The target was cytochrome c from Myxococcota, possibly a single domain of it: MTKPVPWIFLLALSTFACSASTSSRVSTINGLKGDATAGKSVYTSNCASCHGSDAKSGSARESLPSKSASTAYAQIIDGKGSMPSFDNLSDQDIANVWAYVQSLK

The starting antibody Fv, with heavy chain (HC) and light chain (LC) each numbered sequentially: VH: EVKLVESGGGLVKPGGSLKLSCAASGFTVSKVAMSWVRQSPEKRLEWVAEVKYHKGKIYYPDTVTGRFTISRDNAKNILYLEMSSLRSEDTAMYYCTRDPGDGGSISVFLYWGQGTLVTVSA VL: DILLTQSPASLSASVGETVTITCRASENVDRDFAWYQQKQGKSPQLLVYNADRLEEGVPSRFSGSGSDTQFSLKINTLQPEDFGTYYCQHDVTNPWTFGGGTKLEIK

In silico complex, binder last:
């Protein structure tokens, strides 16, 4: 008559979600449908002071509507030059703000 | 006048370490994006470290990740590059650089120091 | 990483000639593109940003063009001070990368 020896290891798995890489986030955002109406408030709060209300004539030295979507997502996440990183915006917020920018064409 | 002066280069054996300094004047190092760019003996340019303006986010290419560390001393207005596990392919002139810092969303290397030479040789 | 293939690697020309240097990107970089000049014994100097915008103080005989994956730097009516090495660079996302350089020599 054999008794199994129970060894119970309680694994308290504290999974710290690593931040997704920029390229992984860009891939995810490319699959989302942007809502330009929701994007307007994100743009006004985060982008308009440097890029202008038209996304073309601000002090940031560039016209946003002509950029490729994947480039724009990566630059929003990472920042570039004097542009801050907005990696704290959700993937859906980034898709939404880009849809808004595209509506300004 | 923006001025960048690198120091701390020298001859080091493979596997060794060096710490480079860049003394900055005419601007505040914490208010701009700053980088280290190196130029090999073959005259190839490679960006090797960046500290961005906002939140001080730090980026490296794969060639140096885990071996190089960029940092700032804001009180002294100095940018550093700590290099470890040095290899012969790290032999280069190392330049301290700064972006335009004028509100633009461009990452170009507008201001350059004179460079400091690092030679990695057995 | 985005590879920038710069050509030619070297070029000989006479004062007064017009030359064109090209750079091809392995991926779309939109117009996030720059050109630098390096004179012998000096650090590089920015010439062009955003593909076709001249940096302050750069002579108008320099012009940049291109978008996406194909870019050119044109130097009209070469002057003696234009000889040196020219580099392209993209600034679309990290890592920032440079072309291999074009050495422009006096003929």
């Amino acid at each position: 008559m054999t008794k199994p020896v129970p060894w119970i290891f309680l694994l308290a798995l504290s999974t710290f979600a690593c931040s997704a890489s920029t390229s992984s986030r860009v891939s995810t955002i490319n699959g989302l449908k942007g809502d330009a109406t929701a994007g307007k408030s994100v743009y006004t709060s985060n982008c308009a002071s440097c890029h202008g209300s038209d996304a073309k004539s601000g002090s940031a030295r560039e016209s946003l509507p002509s950029k490729s979507a994947s480039t724009a997502y990566a630059q929003i996440i990472d920042g570039k030059g004097s542009m801050p990183s907005f990696d704290n915006l959700s993937d859906q917020d980034i898709a939404n703000v880009w849809a808004y920018v595209q509506s300004l064409k | 006048e923006v001025k960048l002066v690198e120091s701390g280069g020298g001859l080091v054996k493979p596997g060794g370490s060096l710490k480079l300094s860049c003394a900055a004047s005419g601007f505040t190092v914490s208010k701009v994006a700053m980088s280290w760019v190196r130029q090999s003996p073959e005259k190839r340019l490679e960006w090797v470290a960046e500290v961005k303006y906002h939140k001080g986010k730090i980026y490296y290419p794969d060639t140096v990740t885990g071996r190089f560390t960029i940092s700032r001393d804001n009180a002294k207005n100095i940018l550093y590059l700590e290099m470890s596990s040095l290899r012969s392919e790290d032999t280069a002139m190392y330049y301290c650089t700064r972006d335009p810092g004028d509100g633009g969303s461009i990452s170009v290397f507008l201001y350059w120091g004179q460079g400091t030479l690092v030679t990695v040789s057995a | 990483d985005i590879l920038l293939t710069q050509s030619p690697a070297s070029l000989s020309a006479s004062v007064g000639e017009t030359v064109t240097i090209t750079c091809r990107a392995s991926e779309n970089v939109d117009r996030d593109f720059a050109w630098y000049q390096q004179k012998q014994g000096k650090s590089p100097q920015l010439l062009v940003y955003n593909a076709d915008r001249l940096e302050e103080g750069v002579p108008s005989r320099f012009s940049g063009s291109g978008s996406d994956t194909q870019f050119s730097l044109k130097i009209n009516t070469l002057q003696p001070e234009d000889f040196g090495t020219y580099y392209c660079q993209h600034d679309v996302t990290n890592p920032w990368t440079f072309g291999g350089g074009t050495k422009l020599e006096i003929k």

All structures and outcomes were computed, and none was measured by experiment.

## Round 1: HC 53, LC 28

With Y to F at HC position 53 and N to P at LC position 28, predicted affinity was essentially unaltered, so the starting design remained the template. HC Y53 had grazed target G81 and S82, and F packed against S82. LC N28's faint contact disappeared. Both positions seemed peripheral.

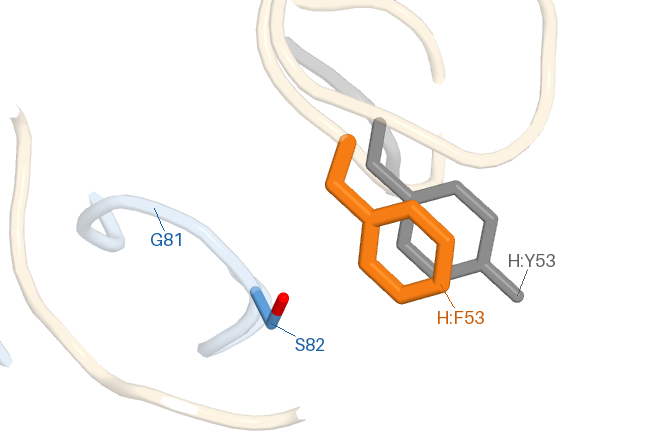
HC Y to F at position 53 near target G81 and S82, with the old side chain gray, the new one orange and the target blue. In every panel, a dashed line is a polar contact in that particular model; the text counts only contacts that most of the models share.

## Round 2: HC 107

When S to D at HC position 107 was modeled, the complex was about as stable, and the template stood. Like S, this CDR-H3 aspartate lay against target K80 and hydrogen-bonded to G81's backbone. Its charge brought no salt bridge.

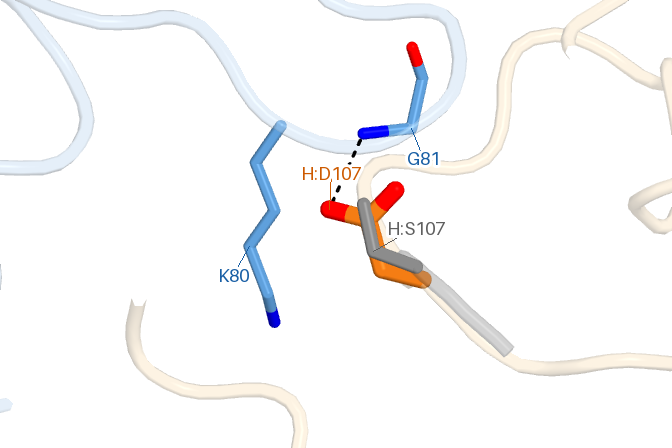
HC S to D at position 107, with target K80 and G81.

## Round 3: HC 52 and 105

K to R at HC position 52 with S to V at HC position 105 left predicted affinity flat and was not kept. Arginine reached the backbone of target D78 as well as G79. Valine packed on target K80 and M83 but lost serine's hydrogen bonds to A60 and E62, so gains and losses may have canceled.

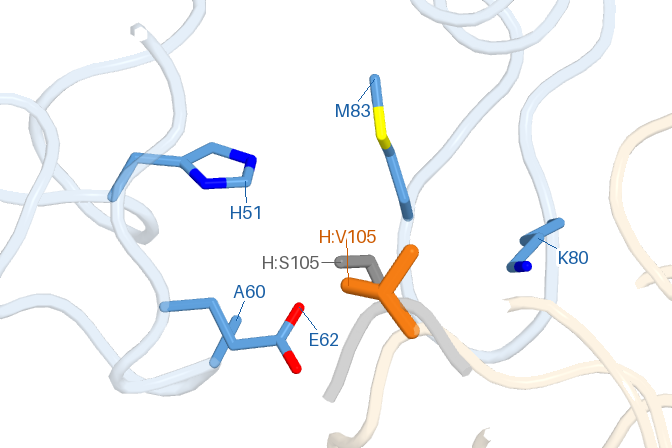
HC S to V at position 105, with target H51, A60, E62, K80 and M83.

## Round 4: HC 105, LC 30

Relative to the template, S to K at HC position 105 with D to W at LC position 30 seemed to strongly disfavor binding in the model. No reliable pose emerged. LC D30 had hydrogen-bonded to target S68 and T71. Either bulky replacement could have crowded a small polar site.

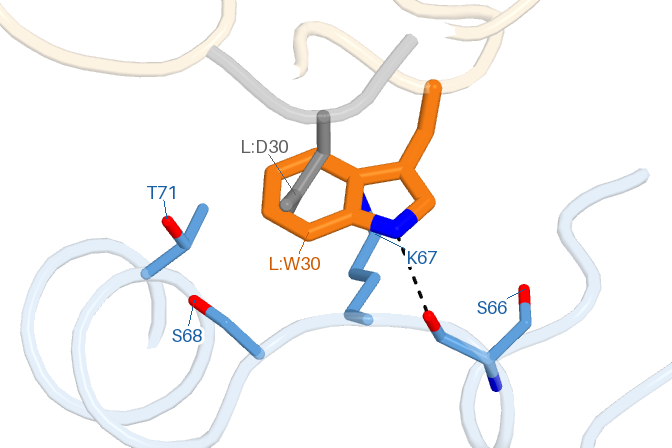
LC D to W at position 30, with target S66, K67, S68 and T71.

## Round 5: HC 106, LC 93

With I to L at HC position 106 and T to S at LC position 93, the binder was predicted to bind much as before, and neither was kept. Leucine only brushed target R61, where isoleucine had packed, and the smaller serine lost contact with target A74.

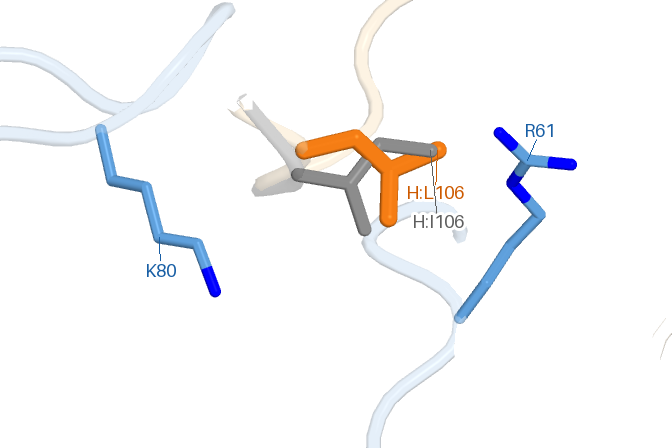
HC I to L at position 106, with target R61 and K80.

## Round 6: HC 107, LC 91

For S to D at HC position 107 with D to N at LC position 91, predicted affinity was severely compromised, and no pose could be trusted. The HC mutation alone had been tolerated, so suspicion fell on LC 91: neutral asparagine could not preserve aspartate's salt bridge to target K80.

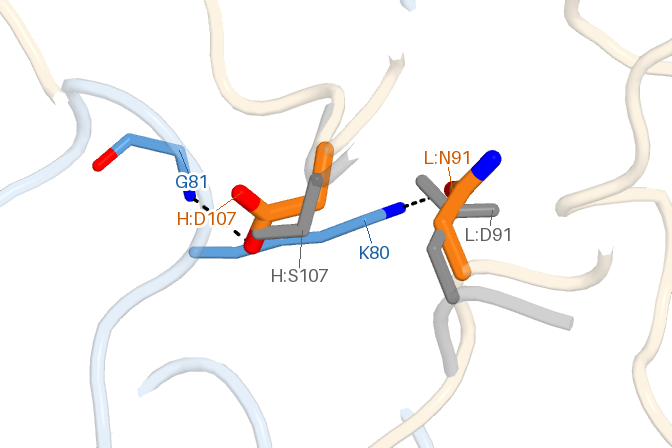
LC D to N at position 91 and HC S to D at position 107, with target K80 and G81.

## Round 7: HC 53 and 103

Modeling Y to R at HC position 53 with G to S at HC position 103 left the complex about as stable, and the template stood. Arginine barely reached target S82. HC 103 traded a backbone hydrogen bond to target S82 for a bond to S59, apparently an even exchange.

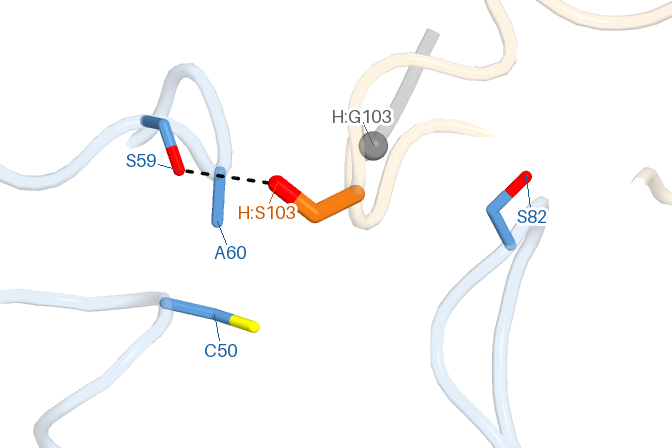
HC G to S at position 103, with target C50, S59, A60 and S82.

## Round 8: HC 57 and 104

K to R at HC position 57 with G to S at HC position 104 raised predicted affinity, making a new template. Arginine preserved the hydrogen bond to target S85 and salt bridge to D87. Serine retained glycine's backbone bond to target S82 and added packing on A60, perhaps filling spare room. Neither mutation could be credited alone.

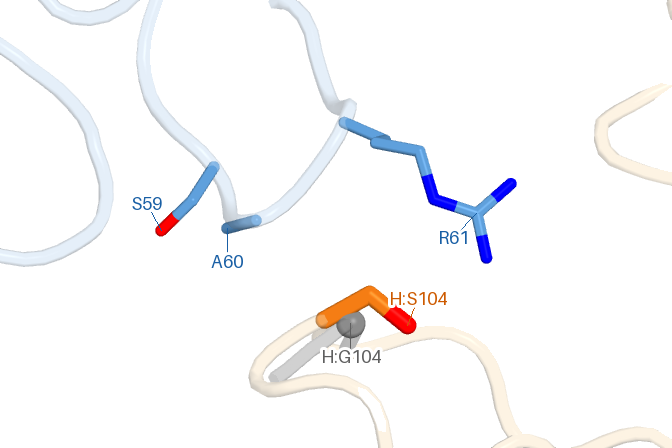
HC G to S at position 104, with target S59, A60 and R61.

## Round 9: HC 105, LC 49

S to G at HC position 105 with Y to D at LC position 49 appeared to disfavor the modeled complex and was dropped. Glycine kept a backbone bond to target K80 but lost A60, E62 and M83. In the LC framework, aspartate replaced tyrosine's packing and hydrogen bond on target R61 with a salt bridge, which evidently did not offset the losses.

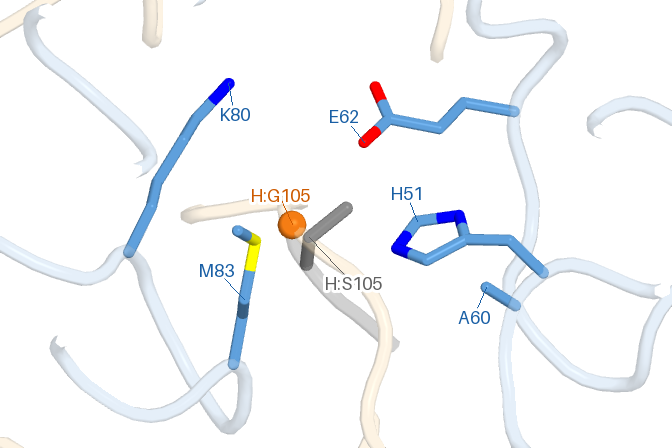
HC S to G at position 105, with target H51, A60, E62, K80 and M83.

## Round 10: HC 57 and 101

With R to A at HC position 57 and G to T at HC position 101, the binder was expected to bind worse than the template. Alanine, short and uncharged, lost target S85 and D87. That seemed the likelier cause, since HC 101 only skimmed target S82 before and after.

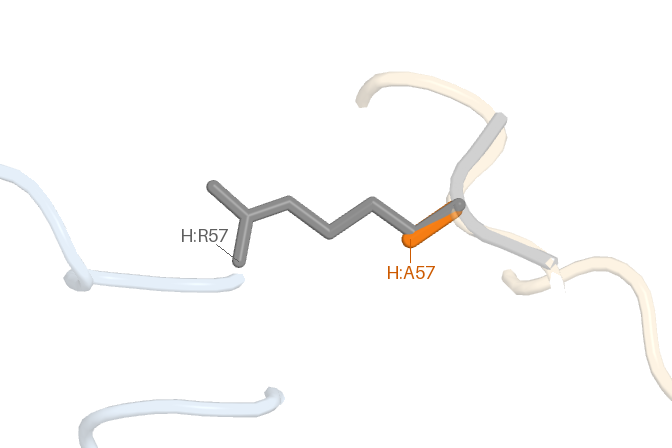
HC R to A at position 57, with the old binder laid onto the new pose and no target residue close enough to draw.

## Round 11: LC 30

For D to L at LC position 30, predicted affinity fell, and the template stood. Leucine still packed on target T71, but its side chain could not hydrogen-bond to S68 or T71, and contact with K67 vanished. This CDR-L1 site apparently needed aspartate's polar group.

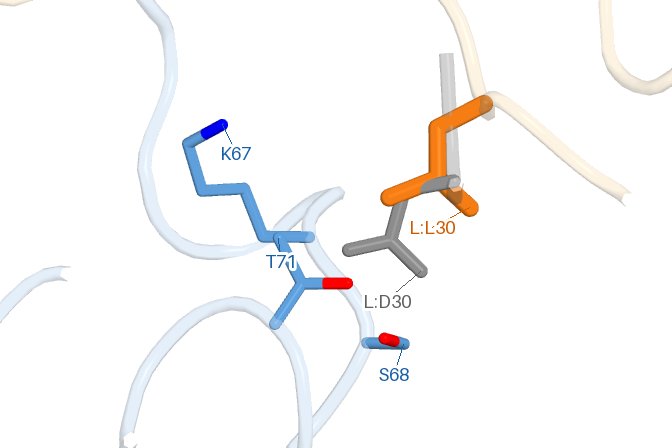
LC D to L at position 30, with target K67, S68 and T71.

## Round 12: HC 106

When I to L at HC position 106 was modeled alone, the complex was stabilized and became the template. Isoleucine had by now only grazed target R61, whereas leucine packed against it, and HC A33 settled against target G81. Round 5's neutral result had involved another template and a second mutation, so the benefit probably depended on context.

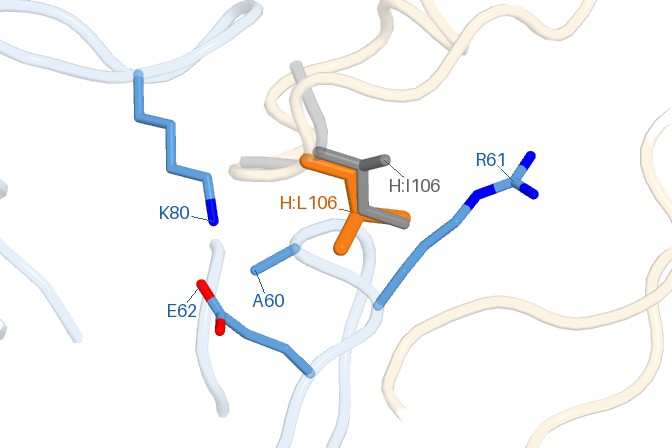
HC I to L at position 106, with target A60, R61, E62 and K80.

## Round 13: HC 105, LC 91

S to G at HC position 105 with D to Y at LC position 91 sent predicted affinity sharply down, leaving no credible pose. The pair removed both the hydroxyl that bonded target E62 and the charge that paired with K80. Round 9's milder loss with the same glycine suggested that tyrosine contributed.

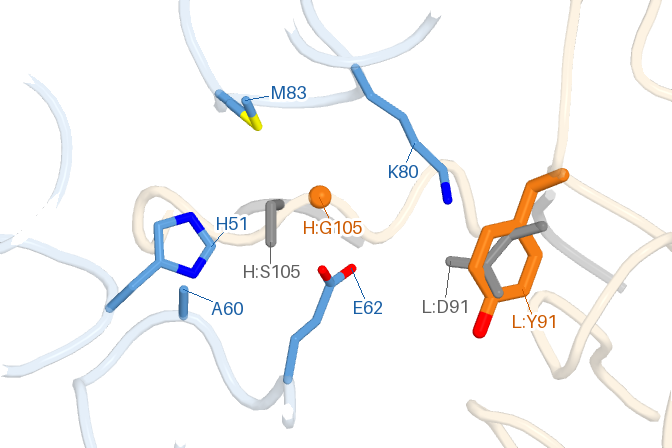
HC S to G at position 105 and LC D to Y at position 91, with target H51, A60, E62, K80 and M83.

## Round 14: HC 99 and 107

Relative to the template, D to G at HC position 99 with S to T at HC position 107 strongly disfavored predicted binding. Glycine gave up aspartate's hydrogen bonds to target S82 and may have loosened CDR-H3. Threonine kept the bond to target G81 but no longer packed on K80.

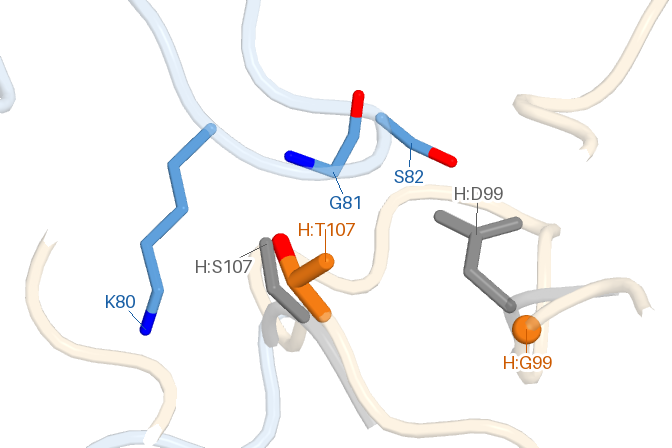
HC S to T at position 107 and D to G at position 99, with target K80, G81 and S82.

## Round 15: HC 106 and 107

With L to Y at HC position 106 and S to T at HC position 107, the binder was predicted to bind far worse than the template. Tyrosine kept the packing on target R61 and added a hydrogen bond to its backbone, while threonine again lost K80. Branching at HC 107 may have fitted poorly, though threonine was never tested alone.

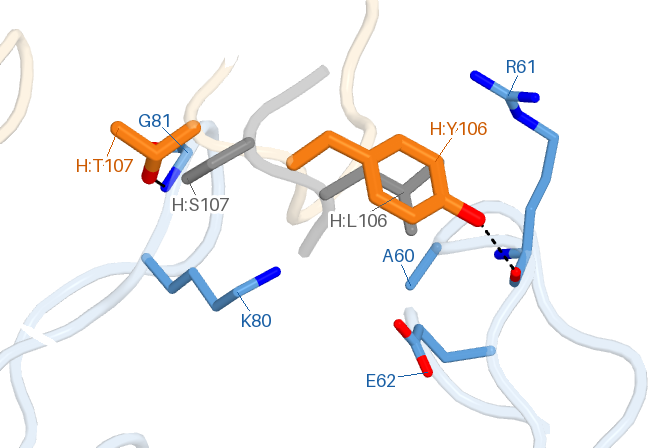
HC L to Y at position 106 and S to T at position 107, with target A60, R61, E62, K80 and G81.

## Round 16: LC 30 and 92

For D to S at LC position 30 with V to I at LC position 92, predicted affinity was badly compromised, and both were discarded. Serine bonded to target S66's backbone but lost K67, S68 and T71, suggesting that polarity alone was insufficient. Isoleucine still packed on target T71 but lost the backbone bond to Q75.

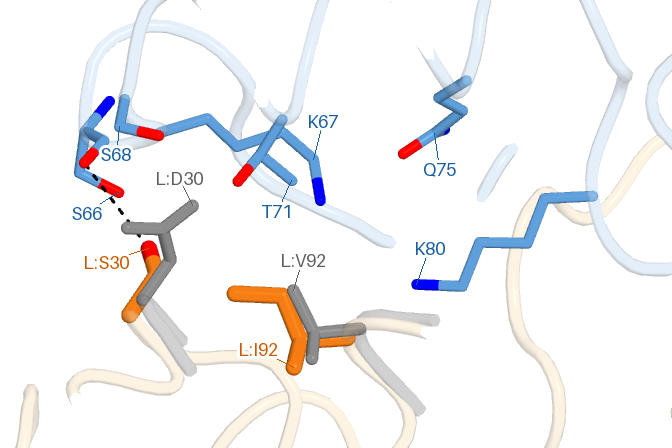
LC D to S at position 30 and V to I at position 92, with target S66, K67, S68, T71, Q75 and K80.

## Round 17: LC 49 and 91

Modeling Y to P at LC position 49 with D to F at LC position 91 greatly destabilized the complex, and the template stood. Proline scarcely reached target R61, where tyrosine had packed. Phenylalanine lay against target K80 without the salt bridge or backbone bond, again pointing to a need for charge.

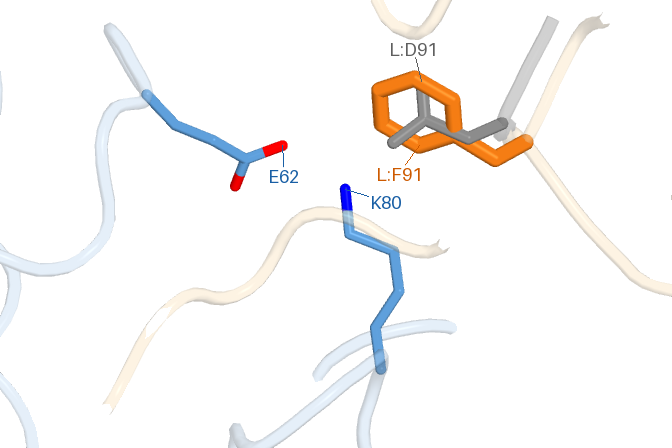
LC D to F at position 91, with target E62 and K80.

## Round 18: HC 52 and 102

K to R at HC position 52 with D to E at HC position 102 raised predicted affinity, and both were kept. Lysine had only grazed target G79 and K80, whereas arginine's guanidinium group could span the backbone of D78 and G79. HC 102 lost its backbone bond to target S59. Arginine was the more plausible contributor, but it was never isolated, and its round 3 pairing had been neutral.

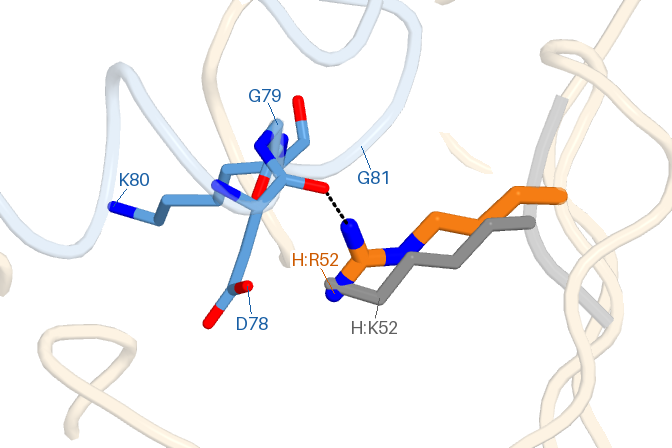
HC K to R at position 52, with target D78, G79, K80 and G81.

## What the predictions favored

Round 18 gave the best design overall: VH: EVKLVESGGGLVKPGGSLKLSCAASGFTVSKVAMSWVRQSPEKRLEWVAEVRYHKGRIYYPDTVTGRFTISRDNAKNILYLEMSSLRSEDTAMYYCTRDPGEGSSLSVFLYWGQGTLVTVSA VL: DILLTQSPASLSASVGETVTITCRASENVDRDFAWYQQKQGKSPQLLVYNADRLEEGVPSRFSGSGSDTQFSLKINTLQPEDFGTYYCQHDVTNPWTFGGGTKLEIK

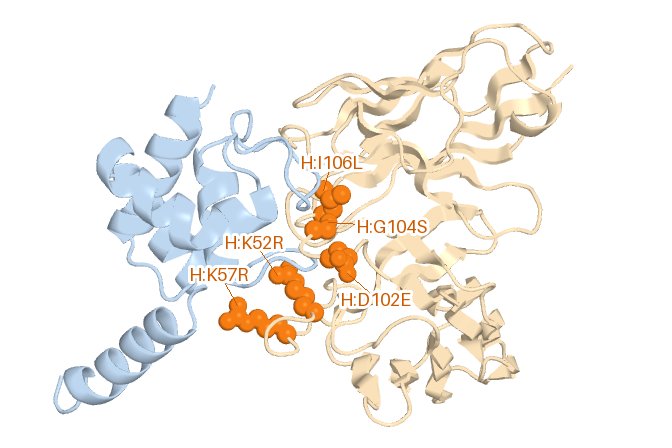
The whole final complex, with the target pale blue, the binder pale orange and side chains that differ from the start as orange spheres.

It carried HC R52, R57, E102, S104 and L106 with an unchanged LC. Its predicted binding was far better than the start's, with moderate confidence in the interface.

The predictions favored acidic side chains around target K80 and K67, supplied by LC D91 and the unmutated LC D32, and aspartate at LC 30 to hydrogen-bond with target S68. They favored small polar residues at HC 99, 104, 105 and 107 along target K80 to M83, with HC S105 also reaching A60 and E62. Target R61 suited packing from HC L106 and LC Y49. Long basic side chains fitted HC 52, facing the backbone of target D78 and G79, and HC 57, facing S85 and D87.

The changes to avoid were replacing LC D30 or removing the charge at LC 91 and, less certainly because they came in pairs, threonine at HC 107, glycine at HC 99, glycine or lysine at HC 105, and alanine at HC 57.